# Side-chain replacements in an antibody Fv against ribosomal protein uL23

The target is large ribosomal subunit protein uL23: MKDPRDIIISPIVSEKSYAAVEQKQYSFYIDPRVDKEEVKKAFEKIFNVTVLSVNTINVKAKPKRLGKSTGYSARMKKAIVKVGKKDKIDFFESTV

The starting Fv, with its heavy (HC) and light (LC) chains each numbered sequentially, is: VH: QVQLVQSGAEVKKPGSSVKVSCKASGGTFYLSSVSWVRQAPGQGLEWMGRIFFPLGFRNYAQKFQGRVTITADESTSTAYMELSSLRSEDTAVYYCASQKRTEDDNYDNEIIWGQGTMVTVSS VL: DIQMTQSPSSLSASVGDRVTITCRASQGTIYYFAWYQQKPGKAPKLLIYDVSNLSTGVPSRFSGSGSGTDFTFTISSLQPEDIATYYCQQRYGDKYTFGGGTKVEIK

Predicted complex (target, then binder):
């Protein structure tokens, strides 16, 4: 099993993602190679919360021009993680 | 109970760097964020940045982007704030602060502050 | 970054007076808004979190309200121990901003 710290790449910080926090839904970019169960285990270990559900969204790689060559942007995957009503994710909810 | 203990006061010359430490005791390092807030003499509070211990996420106020580096060492439960290219305007008390998470939701609104570290920048 | 305009910068009032302090954020809908009290030589103390919730052990004469970009902090009946500087603080995204502070004194 991958280290939870390698699974959870970065938080998604937007007005939409913060509005979802009221419903205990938290959005992150995750390692595109992991499945929902690995995401659940990583979140539960890192944040000490009960994960109720995980939804994942694949973000398509986009073609890029790099000088005279062509390539693609890094593939990305989003996770929307719902936790228990009494749980908090300090990163999104801390006052200071 | 968790306490935040900061390193001692420092006197620095302009153009140098300072690194202030903030050690958590009586708790676990990975359950909290550490923010750095400074206050110049007679002035207001100024948020500098934050590190989230479990994942090492770092966020800086735009004013300090490029001069501040916030790091953490899990093995010692210690956060660090380094400010480079110091000027006289950087003379301030530097605080670390963390929001405590408890098993009881009734106590998760508590903020723990370090005692503050005076940094004086003078010729 | 969000700018916070806190008003007034200072005020003087009598014991028992109602004191009101306001903060305006430059943009955005602010979900995480707090008020702090700071006495000279001491670290700040959290009074109000999430706009209107009292921190543990904070007297009920303190209150907060507001939405959108406009927020208000009230001391319903000023006491001598309330002499301090008060700061609003907001969170927008993953960054925080304090207001400029309001120094409260007794006449």
């Amino acid at each position: 099993m991958k280290d939870p710290r390698d699974i959870i790449i970065s938080p998604i910080v937007s007005e939409k993602s913060y509005a979802a926090v009221e419903q205990k839904q938290y959005s992150f970019y995750i390692d595109p190679r992991v499945d929902k169960e690995e995401v659940k285990k990583a979140f539960e270990k890192i944040f000490n919360v009960t994960v109720l559900s995980v939804n994942t969204i694949n973000v398509k790689a986009k073609p890029k021009r790099l000088g005279k060559s062509t390539g693609y942007s890094a593939r990305m995957k989003k996770a929307i993680v719902k936790v228990g009503k009494k749980d908090k994710i300090d990163f999104f909810e801390s006052t200071v | 109970q968790v306490q935040l203990v900061q390193s001692g006061a420092e006197v620095k010359k302009p153009g140098s760097s300072v690194k202030v430490s903030c050690k958590a005791s009586g708790g676990t390092f990975y359950l909290s964020s550490v923010s750095w807030v400074r206050q110049a003499p007679g002035q207001g509070l100024e948020w500098m940045g934050r590190i989230f211990f479990p994942l090492g996420f770092r966020n800086y106020a735009q004013k300090f982007q490029g001069r501040v580096t916030i790091t953490a060492d899990e093995s010692t439960s210690t956060a660090y704030m380094e400010l480079s290219s110091l000027r006289s305007e950087d003379t301030a008390v530097y605080y670390c602060a963390s929001q405590k998470r408890t098993e009881d939701d009734n106590y998760d609104n508590e903020i723990i502050w370090g005692q503050g570290t005076m940094v004086t920048v003078s010729s | 970054d969000i700018q916070m305009t806190q008003s007034p910068s200072s005020l003087s009032a009598s014991v028992g007076d109602r004191v009101t302090i306001t903060c305006r954020a430059s943009q955005g809908t602010i979900y995480y808004f707090a008020w702090y009290q700071q006495k000279p030589g001491k670290a700040p103390k959290l009074l109000i979190y999430d706009v209107s919730n009292l921190s543990t052990g904070v007297p009920s004469r303190f209150s907060g309200s507001g939405s959108g970009t406009d927020f208000t902090f009230t001391i319903s009946s000023l006491q001598p121990e309330d002499i301090a500087t008060y700061y609003c603080q907001q969170r927008y995204g993953d960054k925080y901003t304090f207001g400029g502070g309001t120094k409260v004194e007794i006449k």

All structures and binding effects described here are predicted by computation, and none is measured.

## HC CDR2 and the CDR1 loops

Trial 1 tests HC R50W + HC D105T. HC Arg50 lies against target Phe91 and hydrogen-bonds to its backbone and to target Ser94, while HC Asp105 touches target Lys86. Introduced into the starting design, which is the first template, the pair severely compromises predicted affinity and is dropped. No reliable bound structure emerges. A rigid indole probably cannot reproduce arginine's hydrogen bonds, although the two replacements are not separated.

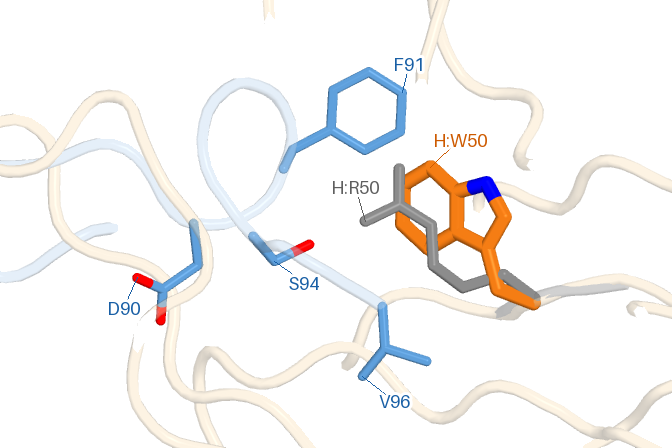
HC R50W is laid onto the template's pose near target Asp90, Phe91, Ser94 and Val96, with the old side chain gray, the new one orange and the target's residues blue. Dashes in these pictures mark polar contacts in a single prediction; the text follows the consensus of the predictions, so the two can differ.

Trial 2 tests LC G28R + LC Y32R. LC Gly28 has no persistent target contact, and LC Tyr32 rests against target Tyr18 and Glu93. This variant is predicted to bind more tightly and becomes the template. LC Arg28 stays clear of the target, LC Arg32 only grazes target Tyr18, Phe92 and Glu93, and HC Arg101 loses its hydrogen bond to the target Lys88 backbone. Positive charge near target Glu93 may help, but the contacts do not explain the gain.

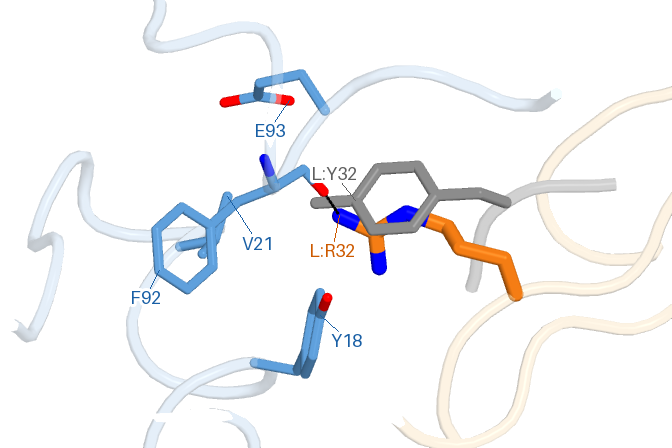
LC Y32R is shown with target Tyr18, Val21, Phe92 and Glu93.

Trial 3 tests HC R50L + LC I30V. HC Arg50 bonds to target Phe91 and Ser94, whereas LC Ile30 just brushes target Glu15. Computationally, the variant binds very unfavorably compared with the template and is discarded. It cannot be placed on the target with confidence. Leucine has no side-chain hydrogen-bond donor, so losing the arginine is a likelier cause than trimming a marginal isoleucine.

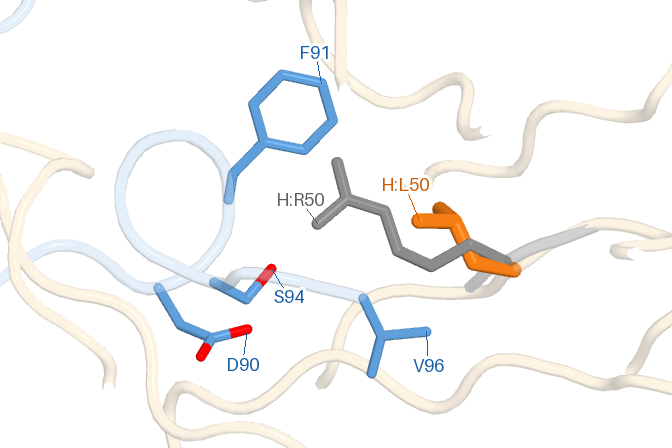
HC R50L is laid onto the template's pose near target Asp90, Phe91, Ser94 and Val96.

Trial 4 tests HC S35D + LC Y31I. HC Ser35 touches target Val96, and LC Tyr31 contacts target Tyr18 and hydrogen-bonds to the target Glu15 backbone. The pair makes predicted binding weaker, so the template stands. LC Ile31 keeps only the contact with target Tyr18, and HC Asp35 disengages. HC Arg50 also releases target Phe91, while HC Arg101 gains a salt bridge to target Asp90. A carboxylate may be poorly suited beside the target's terminal valine, though the lost tyrosine bond could also matter.

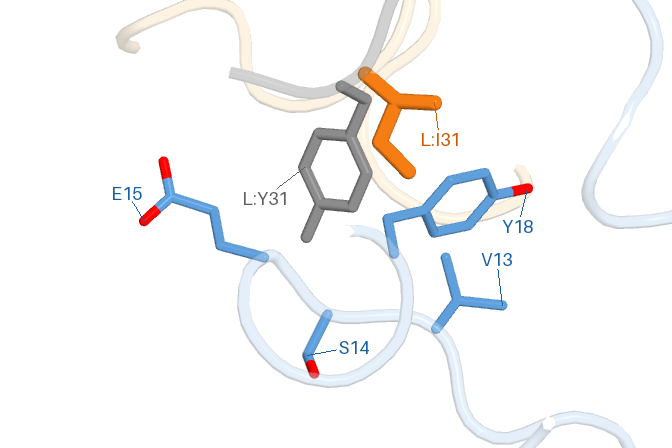
LC Y31I is shown with target Val13, Ser14, Glu15 and Tyr18.

## LC CDR3 and its surroundings

Trial 5 tests LC G93L, at a glycine whose backbone hydrogen-bonds to target Tyr18. Predicted binding is better than that of the template, and the replacement is carried forward. The leucine lies across target Val13, Ser14, Glu15 and Tyr18, and neighboring LC Tyr92 gains packing and a hydrogen bond with target Glu15. Covering surface that glycine cannot reach probably outweighs the losses, which include the backbone bond and the packing of LC Arg91 against target Tyr18.

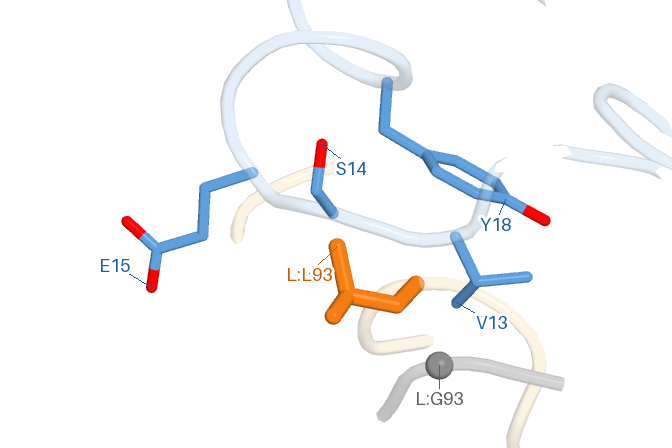
LC G93L is shown with target Val13, Ser14, Glu15 and Tyr18.

Trial 6 tests HC S33T + LC D94E. HC Ser33 hydrogen-bonds to target Asp90 through backbone and side chain, and LC Asp94 sits against target Val13 and Phe91. Together the replacements give a much lower predicted affinity and are set aside. The binder shifts: HC Thr33 loses contact, LC Glu94 merely skims target Pro11 and Phe91, and HC Leu55 leaves target Ile8 and Ile46. The longer acid may fit poorly against this nonpolar patch, but its effect is not isolated.

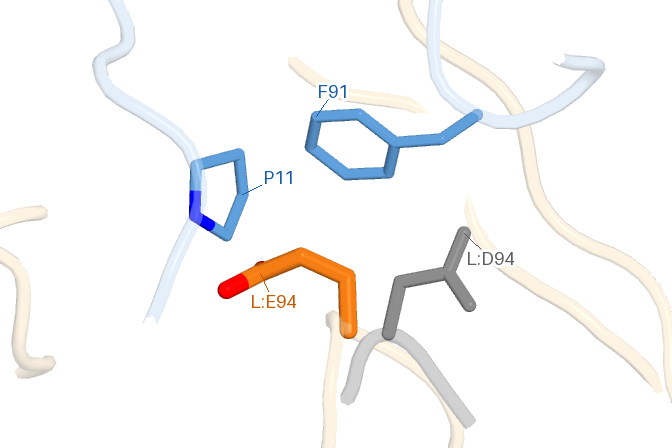
LC D94E is shown near target Pro11 and Phe91, with the template laid onto the new pose.

Trial 7 tests LC R91Y. The arginine hydrogen-bonds to target Tyr18 and to the backbone of target Phe91 and Ser94, and it leans on target Phe92. The variant is predicted to bind less tightly and is not kept. LC Tyr91 touches only target Thr95, and both HC Arg50 and LC Tyr96 lose a bond to target Ser94. Despite some gains elsewhere, a phenol seems a poor substitute for a guanidinium that can donate to several acceptors at once.

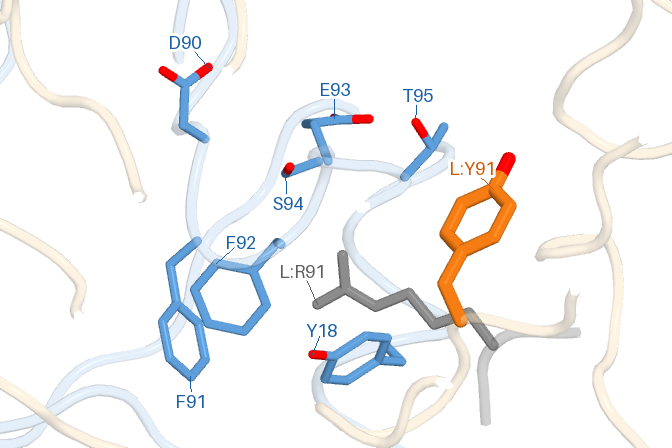
LC R91Y is shown with target Tyr18 and the target stretch from Asp90 to Thr95.

Trial 8 tests LC Y92W, where the tyrosine both touches and hydrogen-bonds to target Glu15. Computationally, the variant binds comparably to the template, which is retained. Tryptophan preserves the packing without the bond, and a salt bridge that the template forms between LC Arg32 and target Glu93 disappears. An aromatic surface may therefore be enough at this position.

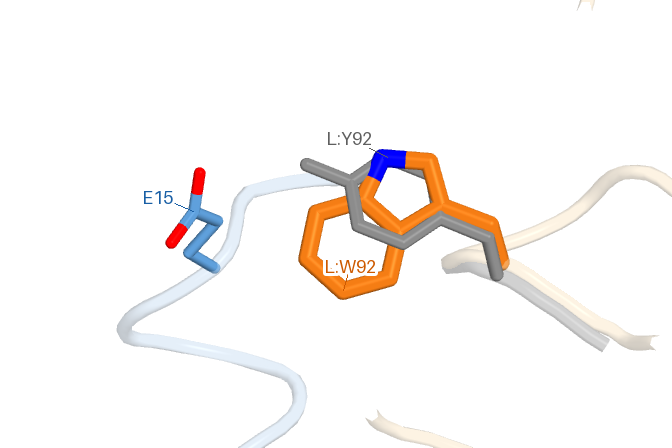
LC Y92W is shown with target Glu15.

## The heavy-chain loops

Trial 9 tests HC S33T + HC F57Y. HC Ser33 bonds to target Asp90, and HC Phe57 covers target Ile9, Ser10, Pro11, Phe28 and Phe91. The pair makes predicted binding stronger and enters the template. HC Thr33 keeps the bonds to target Asp90, suggesting that threonine alone does not account for trial 6. HC Tyr57 covers target Ser10, Pro11 and Phe91, while HC Pro54 gains target Phe47, HC Leu55 gains target Phe28, and HC Ser35 bonds to the target Val96 backbone. Better nonpolar packing may outweigh losses such as the bond from HC Arg50 to target Ser94, though neither replacement can take sole credit.

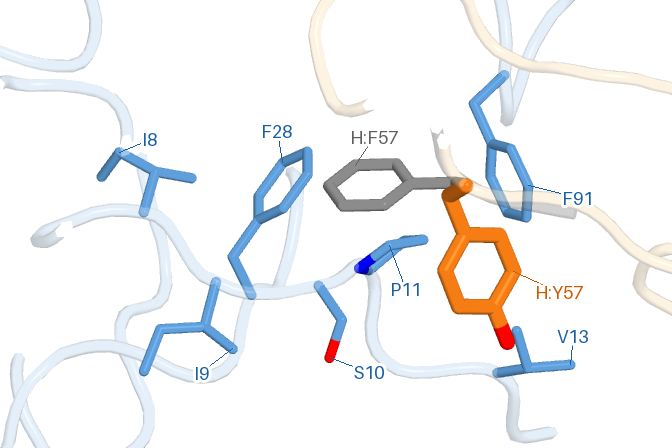
HC F57Y is shown with target residues including Ile9, Ser10, Pro11, Phe28 and Phe91.

Trial 10 tests HC Y30H + HC Y107I. HC Tyr30 grazes target Asn48, while HC Tyr107 lies along target Lys88, Asp90 and Glu93 and hydrogen-bonds to the aspartate. Predicted binding is on par with that of the template, which stays. HC His30 makes no lasting contact, and HC Ile107 keeps the packing but not the bond. HC Thr33 also loses a bond to target Asp90, suggesting that these side-chain bonds are dispensable while the packing holds.

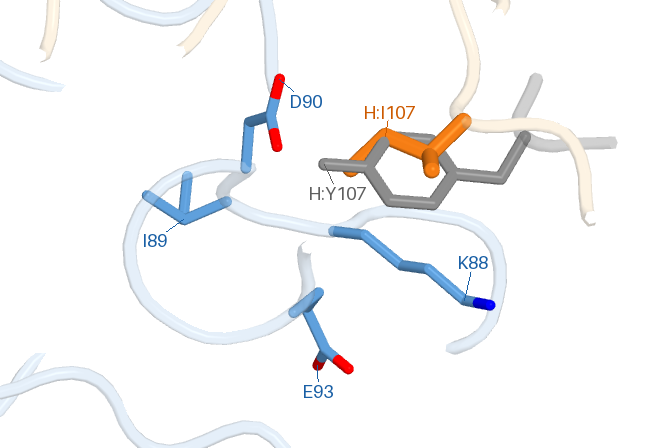
HC Y107I is shown with target Lys88, Ile89, Asp90 and Glu93.

Trial 11 tests HC D105E, at a residue with no stable target contact in the current template. The replacement conserves predicted affinity and is not adopted. Glutamate also fails to engage the target, so the same charge on a longer side chain probably changes little.

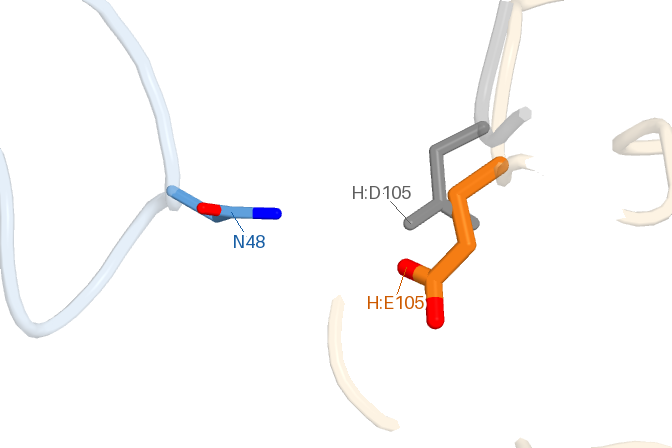
HC D105E is shown with target Asn48.

## The target's C-terminal segment and the interface rim

Trial 12 tests LC R32G + LC Y96L. LC Arg32 forms a salt bridge with target Glu93 and bonds to its backbone. LC Tyr96 bonds to the target Ser94 backbone and touches target Thr95 and Val96. The variant is predicted to bind about as tightly as the template, which is unchanged. LC Gly32 loses contact and LC Leu96 keeps only target Val96, while LC Tyr31 now meets target Glu93. The contacts do not explain why these losses cost so little.

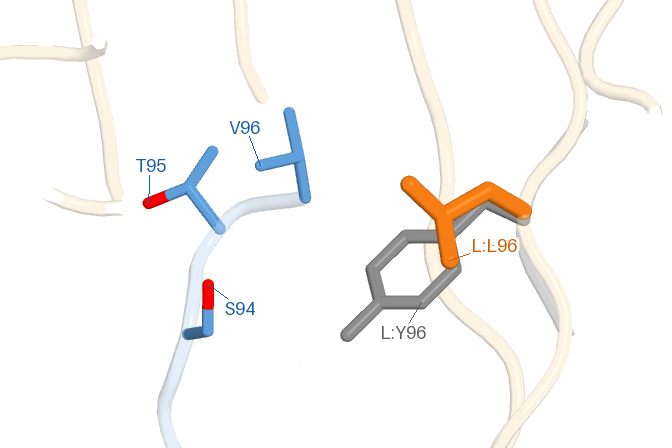
LC Y96L is shown with target Ser94, Thr95 and Val96.

Trial 13 tests HC S32N, at a serine in glancing contact with target Asp90. Computed binding is comparable to that of the template, and serine is kept. Asparagine touches the same aspartate just as lightly, so its amide apparently finds no useful partner.

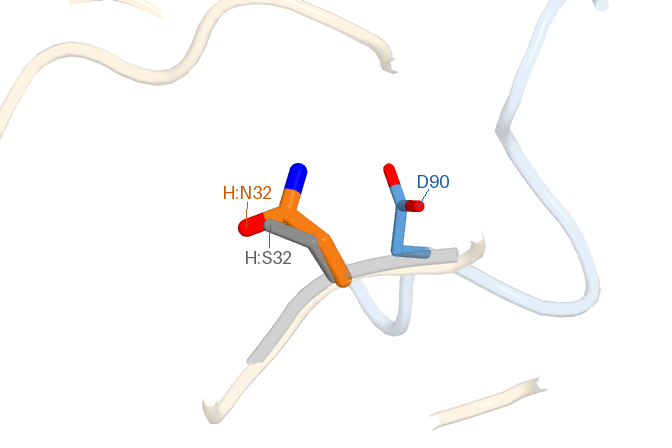
HC S32N is shown with target Asp90.

Trial 14 tests HC L31E + HC Y107M. HC Leu31 rests on target Phe47, and HC Tyr107 spans target Lys88, Asp90 and Glu93. Predicted affinity goes sharply down, and the pair is rejected. The binder adopts a different pose, with HC Glu31 off the target and HC Met107 against target Lys64. Because isoleucine is tolerated at HC position 107 in trial 10, placing a charge beside target Phe47 is the likelier cause, although methionine may contribute.

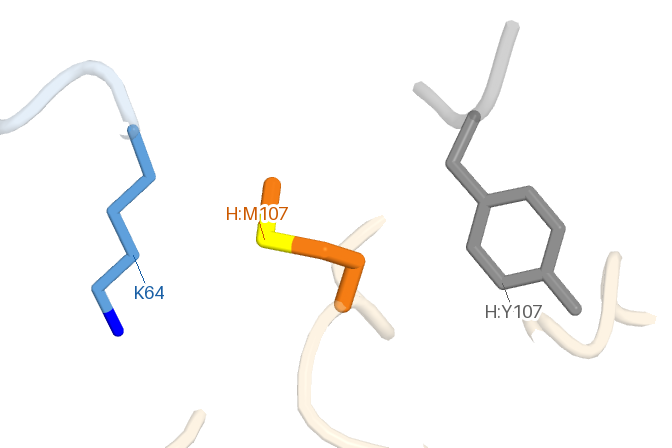
HC Y107M is shown near target Lys64, with the template laid onto the new pose.

Trial 15 tests LC Y31W, at a tyrosine that now only brushes target Glu22. The replacement makes predicted binding essentially no different, and the template remains. Tryptophan has no consistent target contact, so its extra surface probably goes unused.

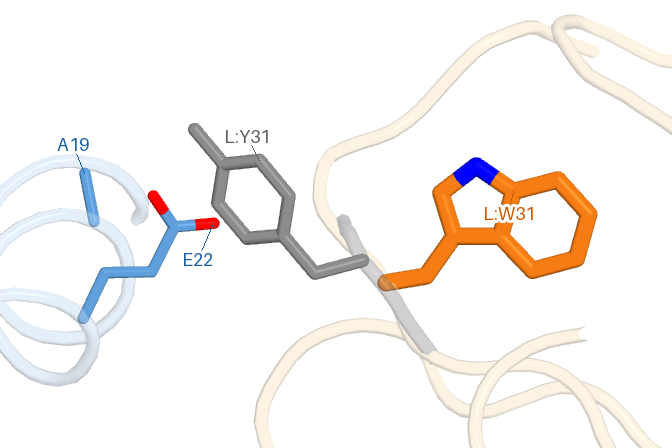
LC Y31W is shown with target Ala19 and Glu22.

Trial 16 tests HC R50L + HC R101L. HC Arg50 lies against target Phe91 and bonds to its backbone, while HC Arg101 scarcely reaches target Asp90. Predicted binding is far worse than that of the template, and the pair is dropped. No dependable complex is obtained. Trials 1 and 3 end the same way with different accompanying replacements, which points to the loss of HC Arg50, although it is never replaced alone.

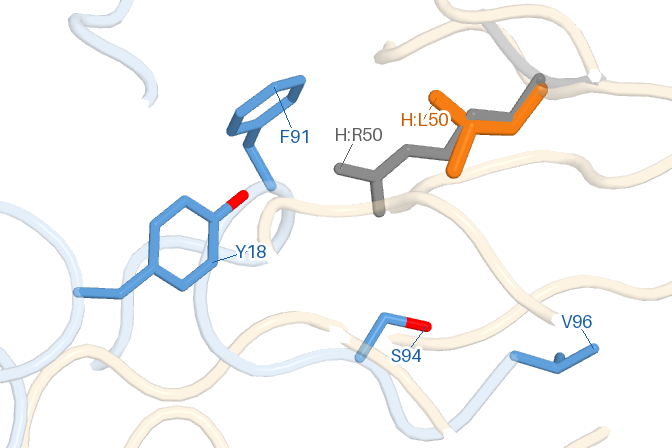
HC R50L is laid onto the template's pose near target Tyr18, Phe91, Ser94 and Val96.

## The whole interface

The best design is the template from trial 9, carrying HC S33T + HC F57Y + LC G28R + LC Y32R + LC G93L. It is predicted to bind far better than the starting Fv, and its interface is modelled with confidence.

Its sequence is: VH: QVQLVQSGAEVKKPGSSVKVSCKASGGTFYLSTVSWVRQAPGQGLEWMGRIFFPLGYRNYAQKFQGRVTITADESTSTAYMELSSLRSEDTAVYYCASQKRTEDDNYDNEIIWGQGTMVTVSS VL: DIQMTQSPSSLSASVGDRVTITCRASQRTIYRFAWYQQKPGKAPKLLIYDVSNLSTGVPSRFSGSGSGTDFTFTISSLQPEDIATYYCQQRYLDKYTFGGGTKVEIK

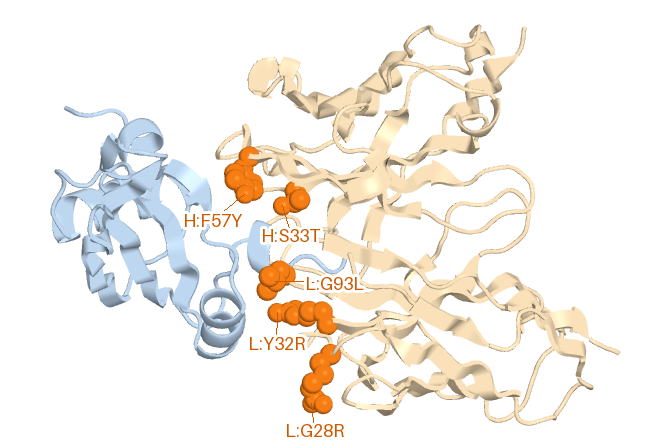
The final complex is shown with the target pale blue, the binder pale orange and the side chains that differ from the start as orange spheres.

The predictions favor a binder that holds the backbone of the target's C-terminal segment, Phe91 to Val96, through hydrogen bonds. Arginine is preferred at HC position 50 and LC position 91, and small hydroxyl side chains suit HC positions 33 and 35, beside target Asp90 and Val96.

They also favor nonpolar coverage around that segment. LC Leu93, the only improvement traced to a single replacement, covers target Val13 to Glu15 and Tyr18. On the heavy chain, Leu31, Phe52, Pro54, Leu55 and Tyr57 supply aliphatic and aromatic surface for the patch around target Pro11, Phe28, Phe47 and Phe91.

The predictions disfavor exchanging either key arginine for the aromatic or aliphatic residues tried. On the weaker evidence of paired replacements, they also disfavor acids at HC positions 31 and 35 and a longer acid at LC position 94. HC positions 30, 32, 105 and 107 and LC positions 31, 32, 92 and 96 each accept an alternative with little predicted effect, so they appear to offer the most freedom.